The target is Rof, a transcriptional antiterminator from Pseudomonadota. Its binding site consists of strands, with both nonpolar and polar side chains, and the loops beside them.

Target sequence: MTIPPYTPIPCALYDRFEAAATLKQRLKLGLIQDDGQEVAIRGLPLQFNTQNGVEFGLFEDEHHLRHWIRLDRVKLLD

The starting design is a helical minibinder of 74 residues: SNLPLPPFRTALEGFFIVFKGMPQEEQREQLERILEHYVEQGQVSAEDARAILDALARGGIEAAREEAERILAQ

Predicted complex (target, then binder):
């Protein structure tokens, strides 16, 4: 799996993820795929980790499974 | 009816990047959890999930990644 170049997300978006993690609020998220398509999920941000300049968020889905997802591939939908 | 779920490729991508430097026991535990969940949800076959885990045991995380890529390409 090839890692595309990372684009830092806006501070405002990062702050929204951190606030949701603190408040334990599930968010409606758009996951951007390699082909540009967007898949909507509901996820709870739990933790953040940066690997080699790539920011990842740990998101818990509605089945309580946790996923590390690149933050530049996550949109906030509402 | 259906609960929103991250695509299987998305789940594997994050796993293979973040867990690359972890001890193999931690890699196996997390990969088993992911695969069990996605088999239950019908997004990967039990046979294919087993093949990925066998590859991890046989050749480590790179072998598991290669097997996962093969399965995702089908």
């Amino acid at each position: 799996m090839t890692i595309p170049p990372y684009t830092p997300i806006p501070c405002a978006l990062y702050d929204r993820f951190e606030a949701a993690a603190t408040l334990k609020q599930r968010l409606k998220l758009g996951l951007i795929q390699d082909d540009g398509q967007e898949v909507a999920i509901r996820g709870l941000p739990l933790q953040f980790n940066t690997q080699n300049g790539v920011e990842f968020g740990l998101f818990e889905d509605e089945h309580h499974l946790r996923h590390w997802i690149r933050l530049d591939r996550v949109k906030l939908l509402d | 009816s259906n609960l929103p779920l991250p695509p299987f490729r998305t789940a594997l991508e994050g796993f293979f990047i973040v867990f690359k430097g972890m001890p193999q026991e931690e890699q196996r535990e997390q990969l088993e959890r992911i695969l069990e969940h996605y088999v239950e949800q019908g997004q990967v076959s039990a046979e294919d999930a087993r093949a990925i885990l066998d590859a991890l045991a046989r050749g480590g995380i790179e072998a598991a990644r290669e097997e996962a890529e093969r399965i995702l390409a089908q």

The binder's opening loop lies across target Leu31, Val39, Ile41 and His63. Its first helix meets target Gln33, Phe56, Trp68 and Ile69, and its second covers target Leu65 and His67. All structures here are models, so every effect on binding is computed rather than measured. Each design adds binder mutations to the running best, initially the starting design.

What does Y38E do in the second helix? Prediction: the modelled interaction gets much weaker. Binder Tyr38 rests against target Leu65 and His67, whereas the glutamate version has no reliable pose. A flexible, charged side chain probably cannot replace the ring's flat packing surface.

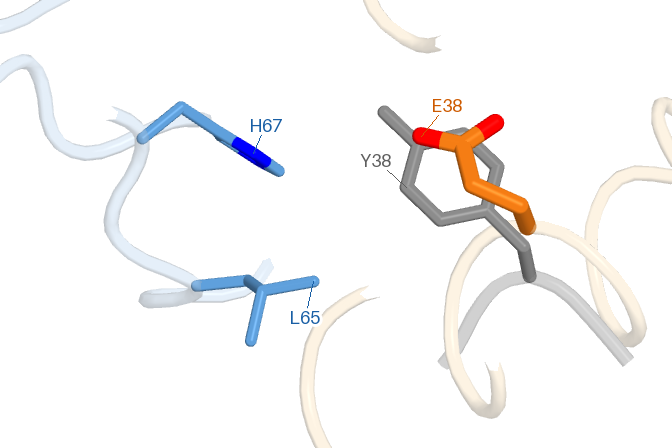
Y38E beside target Leu65 and His67, with the old side chain gray, the new one orange and target residues blue. Only one of the repeated predictions is pictured each time, with dashes for its possible hydrogen bonds; the text follows the consensus of the predictions, so the two can differ.

How does G14K+I34V+Q41L fare? Prediction: binding is sharply reduced. Binder Gly14, Ile34 and Gln41 only graze target Trp68, Leu65 and His63, respectively, yet the mutant cannot be placed with confidence. Lysine may need room that glycine leaves free, though any of the three could be responsible.

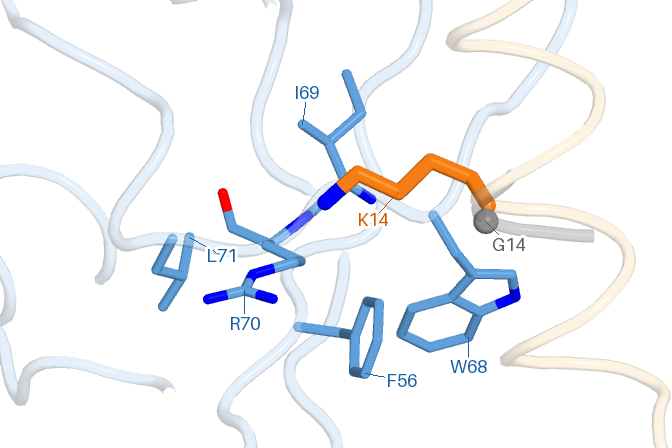
G14K overlaid on the earlier pose, near target Phe56, Trp68 and Ile69.

Can the first helix take a smaller side chain, F16V? Prediction: this mutation should greatly impair binding. Binder Phe16 lies against target Met1, and with valine no dependable complex emerges. Such a limited contact hardly explains the loss; valine, less suited to helices, may also unsettle the binder's fold.

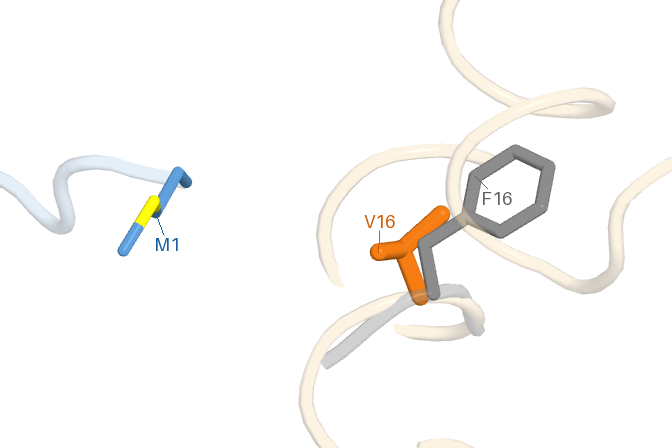
F16V beside target Met1.

What about L3T+P4V in the opening loop? Prediction: the modelled interaction gets weaker. Binder Leu3 covers target Glu62 and His63, but the shorter threonine just brushes His63. Valine keeps proline's contact with target Ile41. Elsewhere, binder Arg65 gains contact with target Met1, while binder Glu69 loses its hydrogen bond to the Met1 backbone. Less coverage and a looser loop could both contribute.

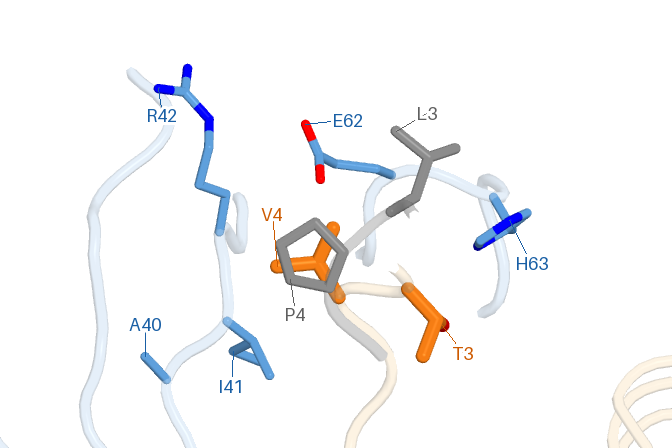
L3T+P4V near target Ile41, Glu62 and His63.

What follows from L5M+F19N, in the loop and first helix? Prediction: binding is greatly improved, and this becomes the running best. Binder Met5 sits against target His63, as leucine does, while Asn19 gives up most of phenylalanine's contact with target Trp68. Target Met1 also loses its packing with binder Phe16 and its hydrogen bond with binder Glu69. Flexible methionine may fit better, but the contacts do not explain the gain, and neither mutation can claim it alone.

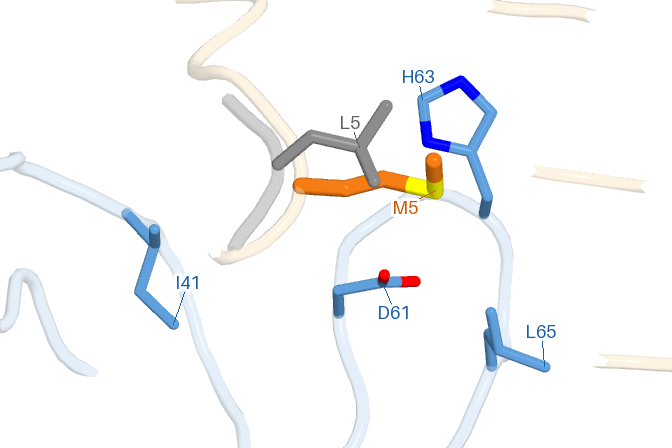
L5M among target Ile41, Asp61, His63 and Leu65.

Does E13D+R65L make a difference? Prediction: binding is essentially unchanged, and the running best stays. Both binder positions touch target Met1 before and after, and the shorter aspartate no longer shows Glu13's close approach to the like-charged target Asp34. Binder Leu3 shifts from target Lys28, Ile41 and Arg42 toward Glu62 and His63, with no net benefit.

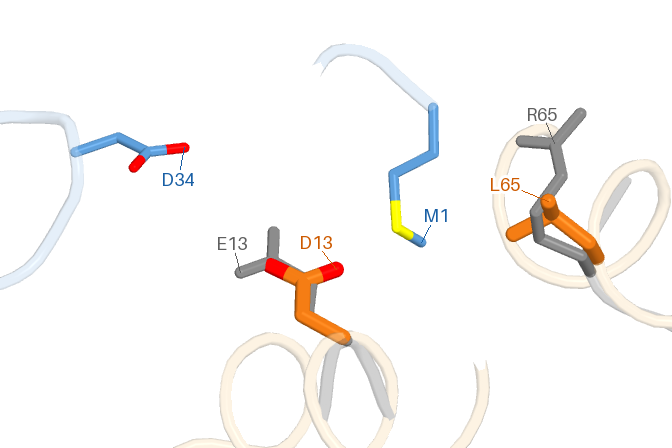
E13D+R65L near target Met1 and Asp34.

How much does one methyl group matter in T10S? Prediction: the modelled interaction gets far weaker. Binder Thr10 hydrogen-bonds to target Gln33 and nestles against Ile69. Serine loses the bond and only skims target Trp68, Ile69 and Arg73, while binder Leu3 again shifts toward target His63. The methyl probably both supplies packing and holds the hydroxyl in position.

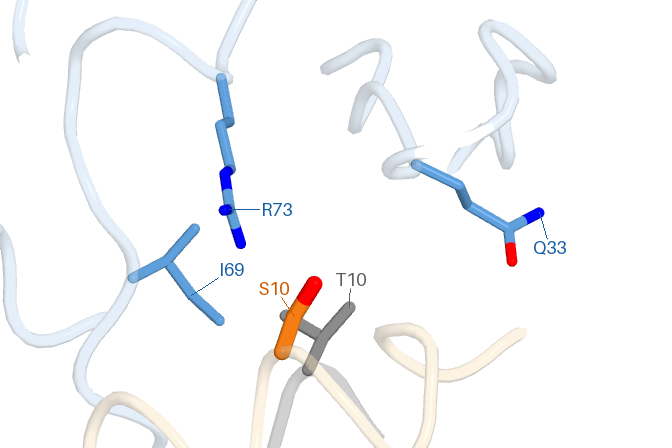
T10S with target Gln33, Ile69 and Arg73.

Where does E13Q+I34V+E69A lead? Prediction: binding is reduced. Binder Gln13 removes the charge near target Asp34, but it and Ala69 lose the glutamates' contacts with target Met1. Binder Val34 no longer steadily reaches target Leu65, and the Leu3 shift recurs. These small losses may together outweigh any relief from repulsion.

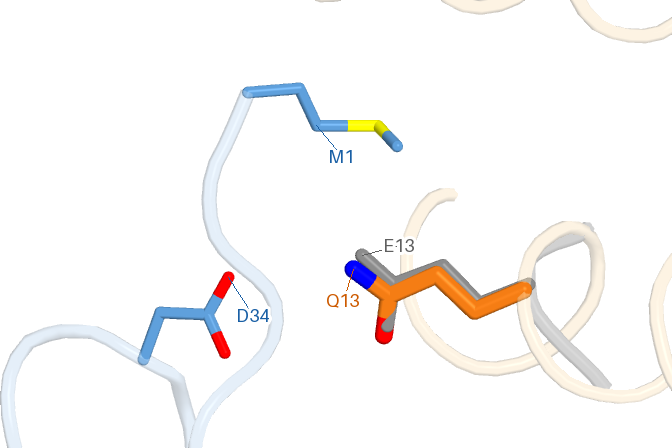
E13Q near target Met1 and Asp34.

What happens to the loop with S1Y+M5E? Prediction: the pair is expected to impair binding severely. Binder Tyr1 loses serine's light touch on target Arg42 and Glu62, and binder Leu3 loses a backbone hydrogen bond to Glu62. Binder Glu5 keeps contact with target His63 and adds a hydrogen bond, and other contacts appear at target Met1 and His63. Placing a charge near target Asp61 may cost more than these additions repay, although the tyrosine's share is unknown.

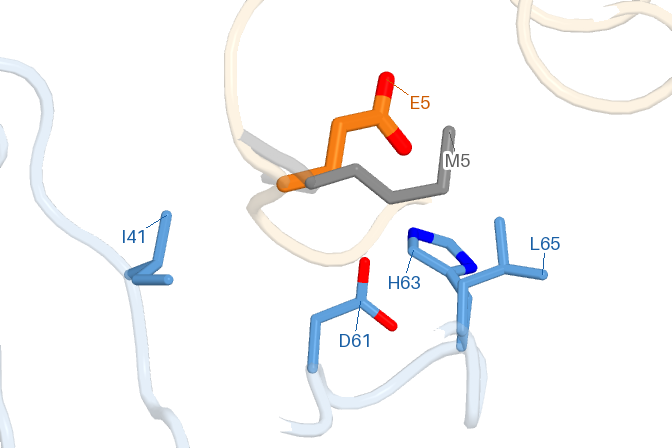
M5E among target Ile41, Asp61, His63 and Leu65.

And M5Q+R9Q+L12A, which introduces no charged side chain? Prediction: the modelled interaction weakens greatly. In the running best, binder Met5 leans on target His63, Arg9 grazes target Asp34, and Leu12 has no lasting target contact. The mutant's placement is uncertain. A more polar position 5, the lost positive charge or poorer helix packing could each be the cause.

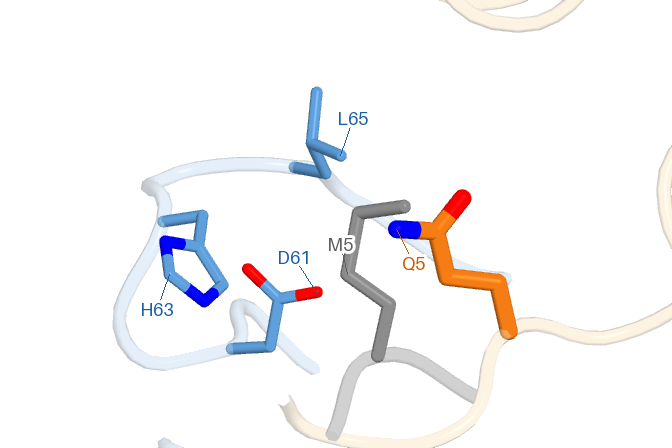
M5Q near target Asp61, His63 and Leu65.

What comes of L3P+K20F, both in loops? Prediction: binding is strongly reduced. Binder Leu3 contacts target Lys28, Ile41 and Arg42 and makes a backbone hydrogen bond to Glu62, while binder Lys20 brushes target Asn52. No convincing pose remains after mutation. Proline restricts the backbone and cannot donate a hydrogen bond, a plausible problem, though phenylalanine may also contribute.

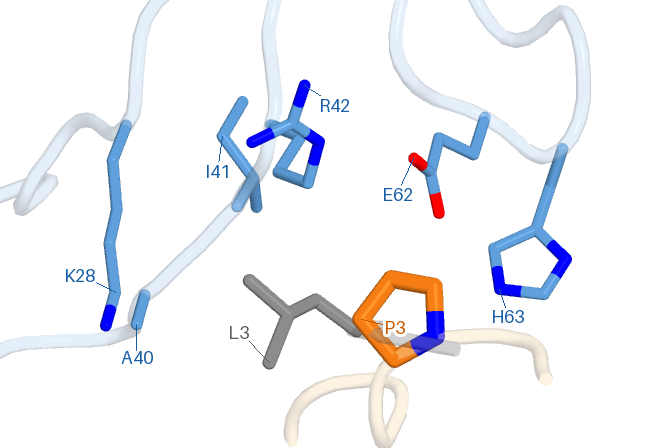
L3P near target Lys28, Ile41, Arg42 and Glu62.

Would a small, neutral side chain serve in Y38N? Prediction: the modelled interaction gets much weaker. Binder Tyr38 lies on target His67, and the asparagine version finds no settled pose. Since glutamate also fares poorly here, the missing ring seems a likelier reason than charge alone.

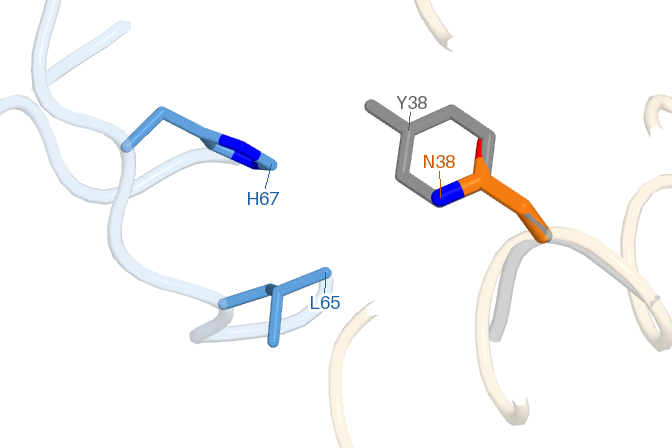
Y38N overlaid on the earlier pose, beside target Leu65 and His67.

What does H37V do next door? Prediction: the modelled interaction gets stronger, and Val37 joins Met5 and Asn19 in the running best. Binder His37 contacts target Leu65; valine contacts both Leu65 and His63. A compact, nonpolar side chain appears to suit this patch. Binder Leu3 also moves toward target His63, but that shift accompanies poorer designs too.

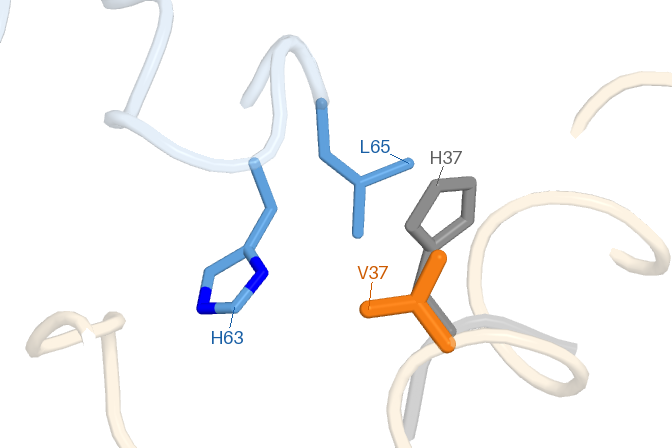
H37V beside target His63 and Leu65.

How does a larger ring, Y38W, compare? Prediction: binding is greatly reduced. Binder Tyr38 covers target Leu65 and His67, while tryptophan holds no steady target contact. New first-helix contacts, including a salt bridge from binder Glu13 to target Arg73, do not compensate. The site seems to need tyrosine's size and shape, beyond simply an aromatic ring.

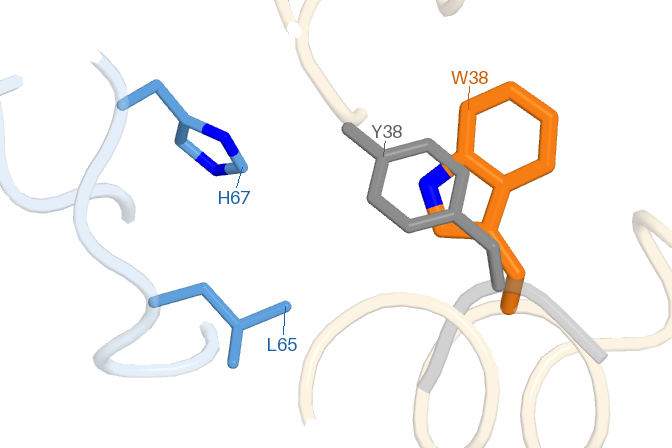
Y38W beside target Leu65 and His67.

What is the effect of A11Q in the first helix? Prediction: it should impair binding heavily. Binder Ala11 lightly touches target His67, and the glutamine version cannot be positioned reliably. The space is probably too tight for a long side chain.

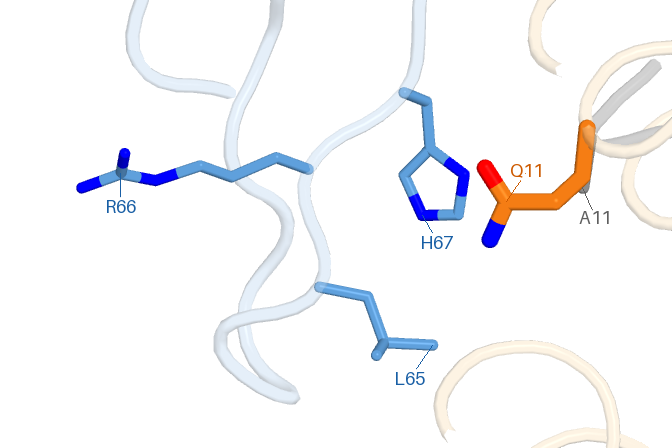
A11Q overlaid on the earlier pose, near target Leu65, Arg66 and His67.

How does the binder respond to P6H+R9Y+E13Q? Prediction: the modelled interaction becomes far weaker. Binder Pro6 fits among target Leu31, Ile41, Asp61 and His67; binder Arg9 and Glu13 lie near target Asp34, with Glu13 also touching Met1. The mutant yields no trustworthy pose. Losing the compact, rigid proline is a likely cause, but it is not tested alone.

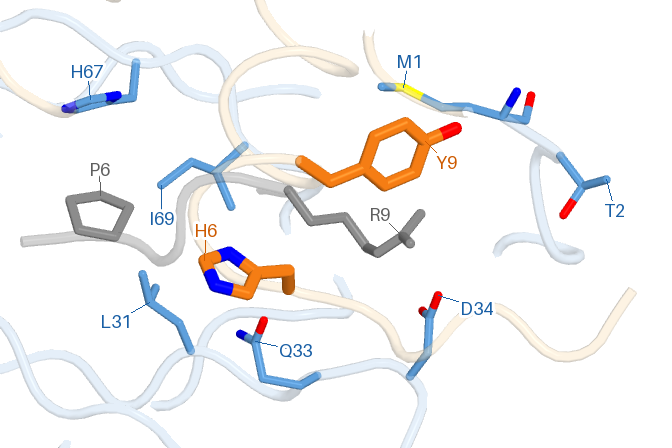
P6H+R9Y overlaid on the earlier pose, near target Leu31, Gln33, Asp34 and His67.

What of M5F+E13R, a ring and a charge reversal? Prediction: binding drops steeply. Binder Met5 contacts target His63 and Glu13 contacts target Met1, but the mutant has no well-defined pose. Arginine could in principle attract target Asp34, yet either its length or phenylalanine's rigid bulk may spoil the fit.

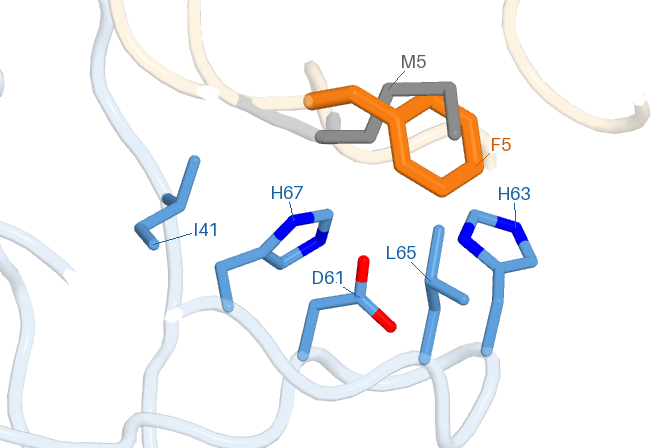
M5F among target Ile41, Asp61, His63, Leu65 and His67.

Does E13V+N19Q change the picture? Prediction: the pair is expected to impair binding. Binder Val13 removes the repulsion with target Asp34 but loses contact with Met1, and binder Gln19 loses asparagine's light touch on target Trp68. Binder Ile17 and Val18 also separate from target Ile3 and Phe56, respectively, suggesting a less snug first helix.

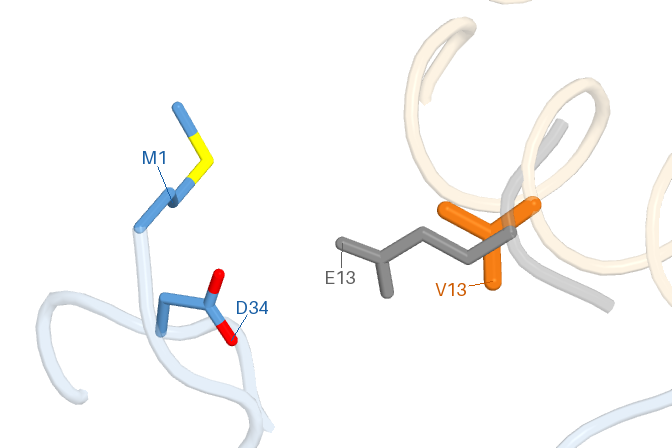
E13V near target Met1 and Asp34.

What does A11S+L12I+E69Q bring? Prediction: binding is improved, and all three mutations enter the running best. Where alanine only grazes target His67, binder Ser11 packs against it and forms a hydrogen bond. Binder Ile17 gains target Gln51. Contact with target Met1 fades at binder positions 12, 16 and 69, including Glu69's hydrogen bond to its backbone. Serine plausibly helps by offering a hydroxyl without glutamine's bulk, though its contribution is not isolated.

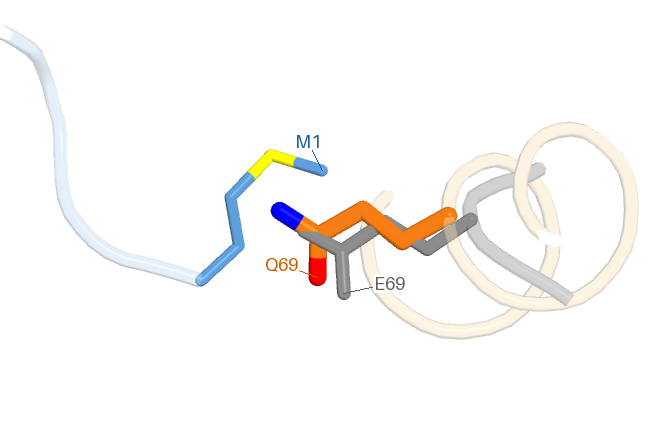
E69Q beside target Met1.

The overall best carries L5M+A11S+L12I+F19N+H37V+E69Q. Its predicted binding is far stronger than the starting design's, and its interface is modelled with confidence.

Final sequence: SNLPMPPFRTSIEGFFIVNKGMPQEEQREQLERILEVYVEQGQVSAEDARAILDALARGGIEAAREEAQRILAQ

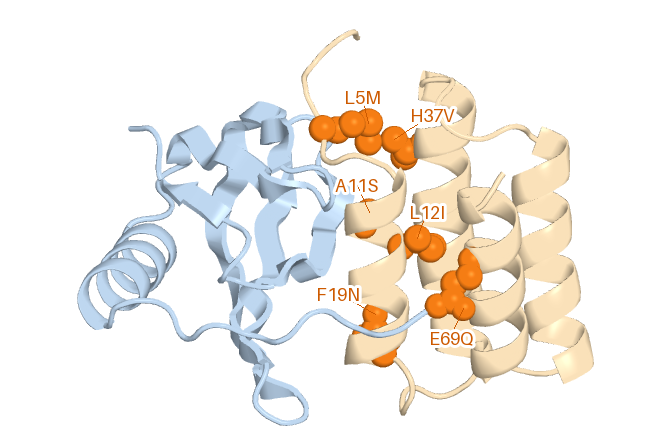
The final complex, with the target pale blue, the binder pale orange and side chains that differ from the start as orange spheres.

What, then, does this target want? The predictions favor tyrosine at binder position 38, over target Leu65 and His67, with compact, nonpolar Val37 beside it. They favor binder Thr10, bonding to target Gln33 and packing on Ile69, and a small residue at position 11, where serine can bond to target His67. In the best model, the binder's loop lays Leu3 and Met5 against target His63 and three prolines, Pro4, Pro6 and Pro7, across the strands, while nonpolar Ile17 and Val18 cover target Phe56. Binder Phe16 is worth keeping, although its contact with target Met1 appears dispensable.

The predictions argue against glutamate, asparagine or tryptophan at binder position 38, serine at 10, glutamine at 11 and valine at 16. Less certainly, since these mutations come in combinations, they discourage replacing the loop's prolines or putting polar or aromatic side chains at position 5. No design that removes the charge of binder Glu13 improves predicted binding, despite target Asp34 nearby. Close fit along the target's strands appears to matter more than an added hydrogen bond or salt bridge.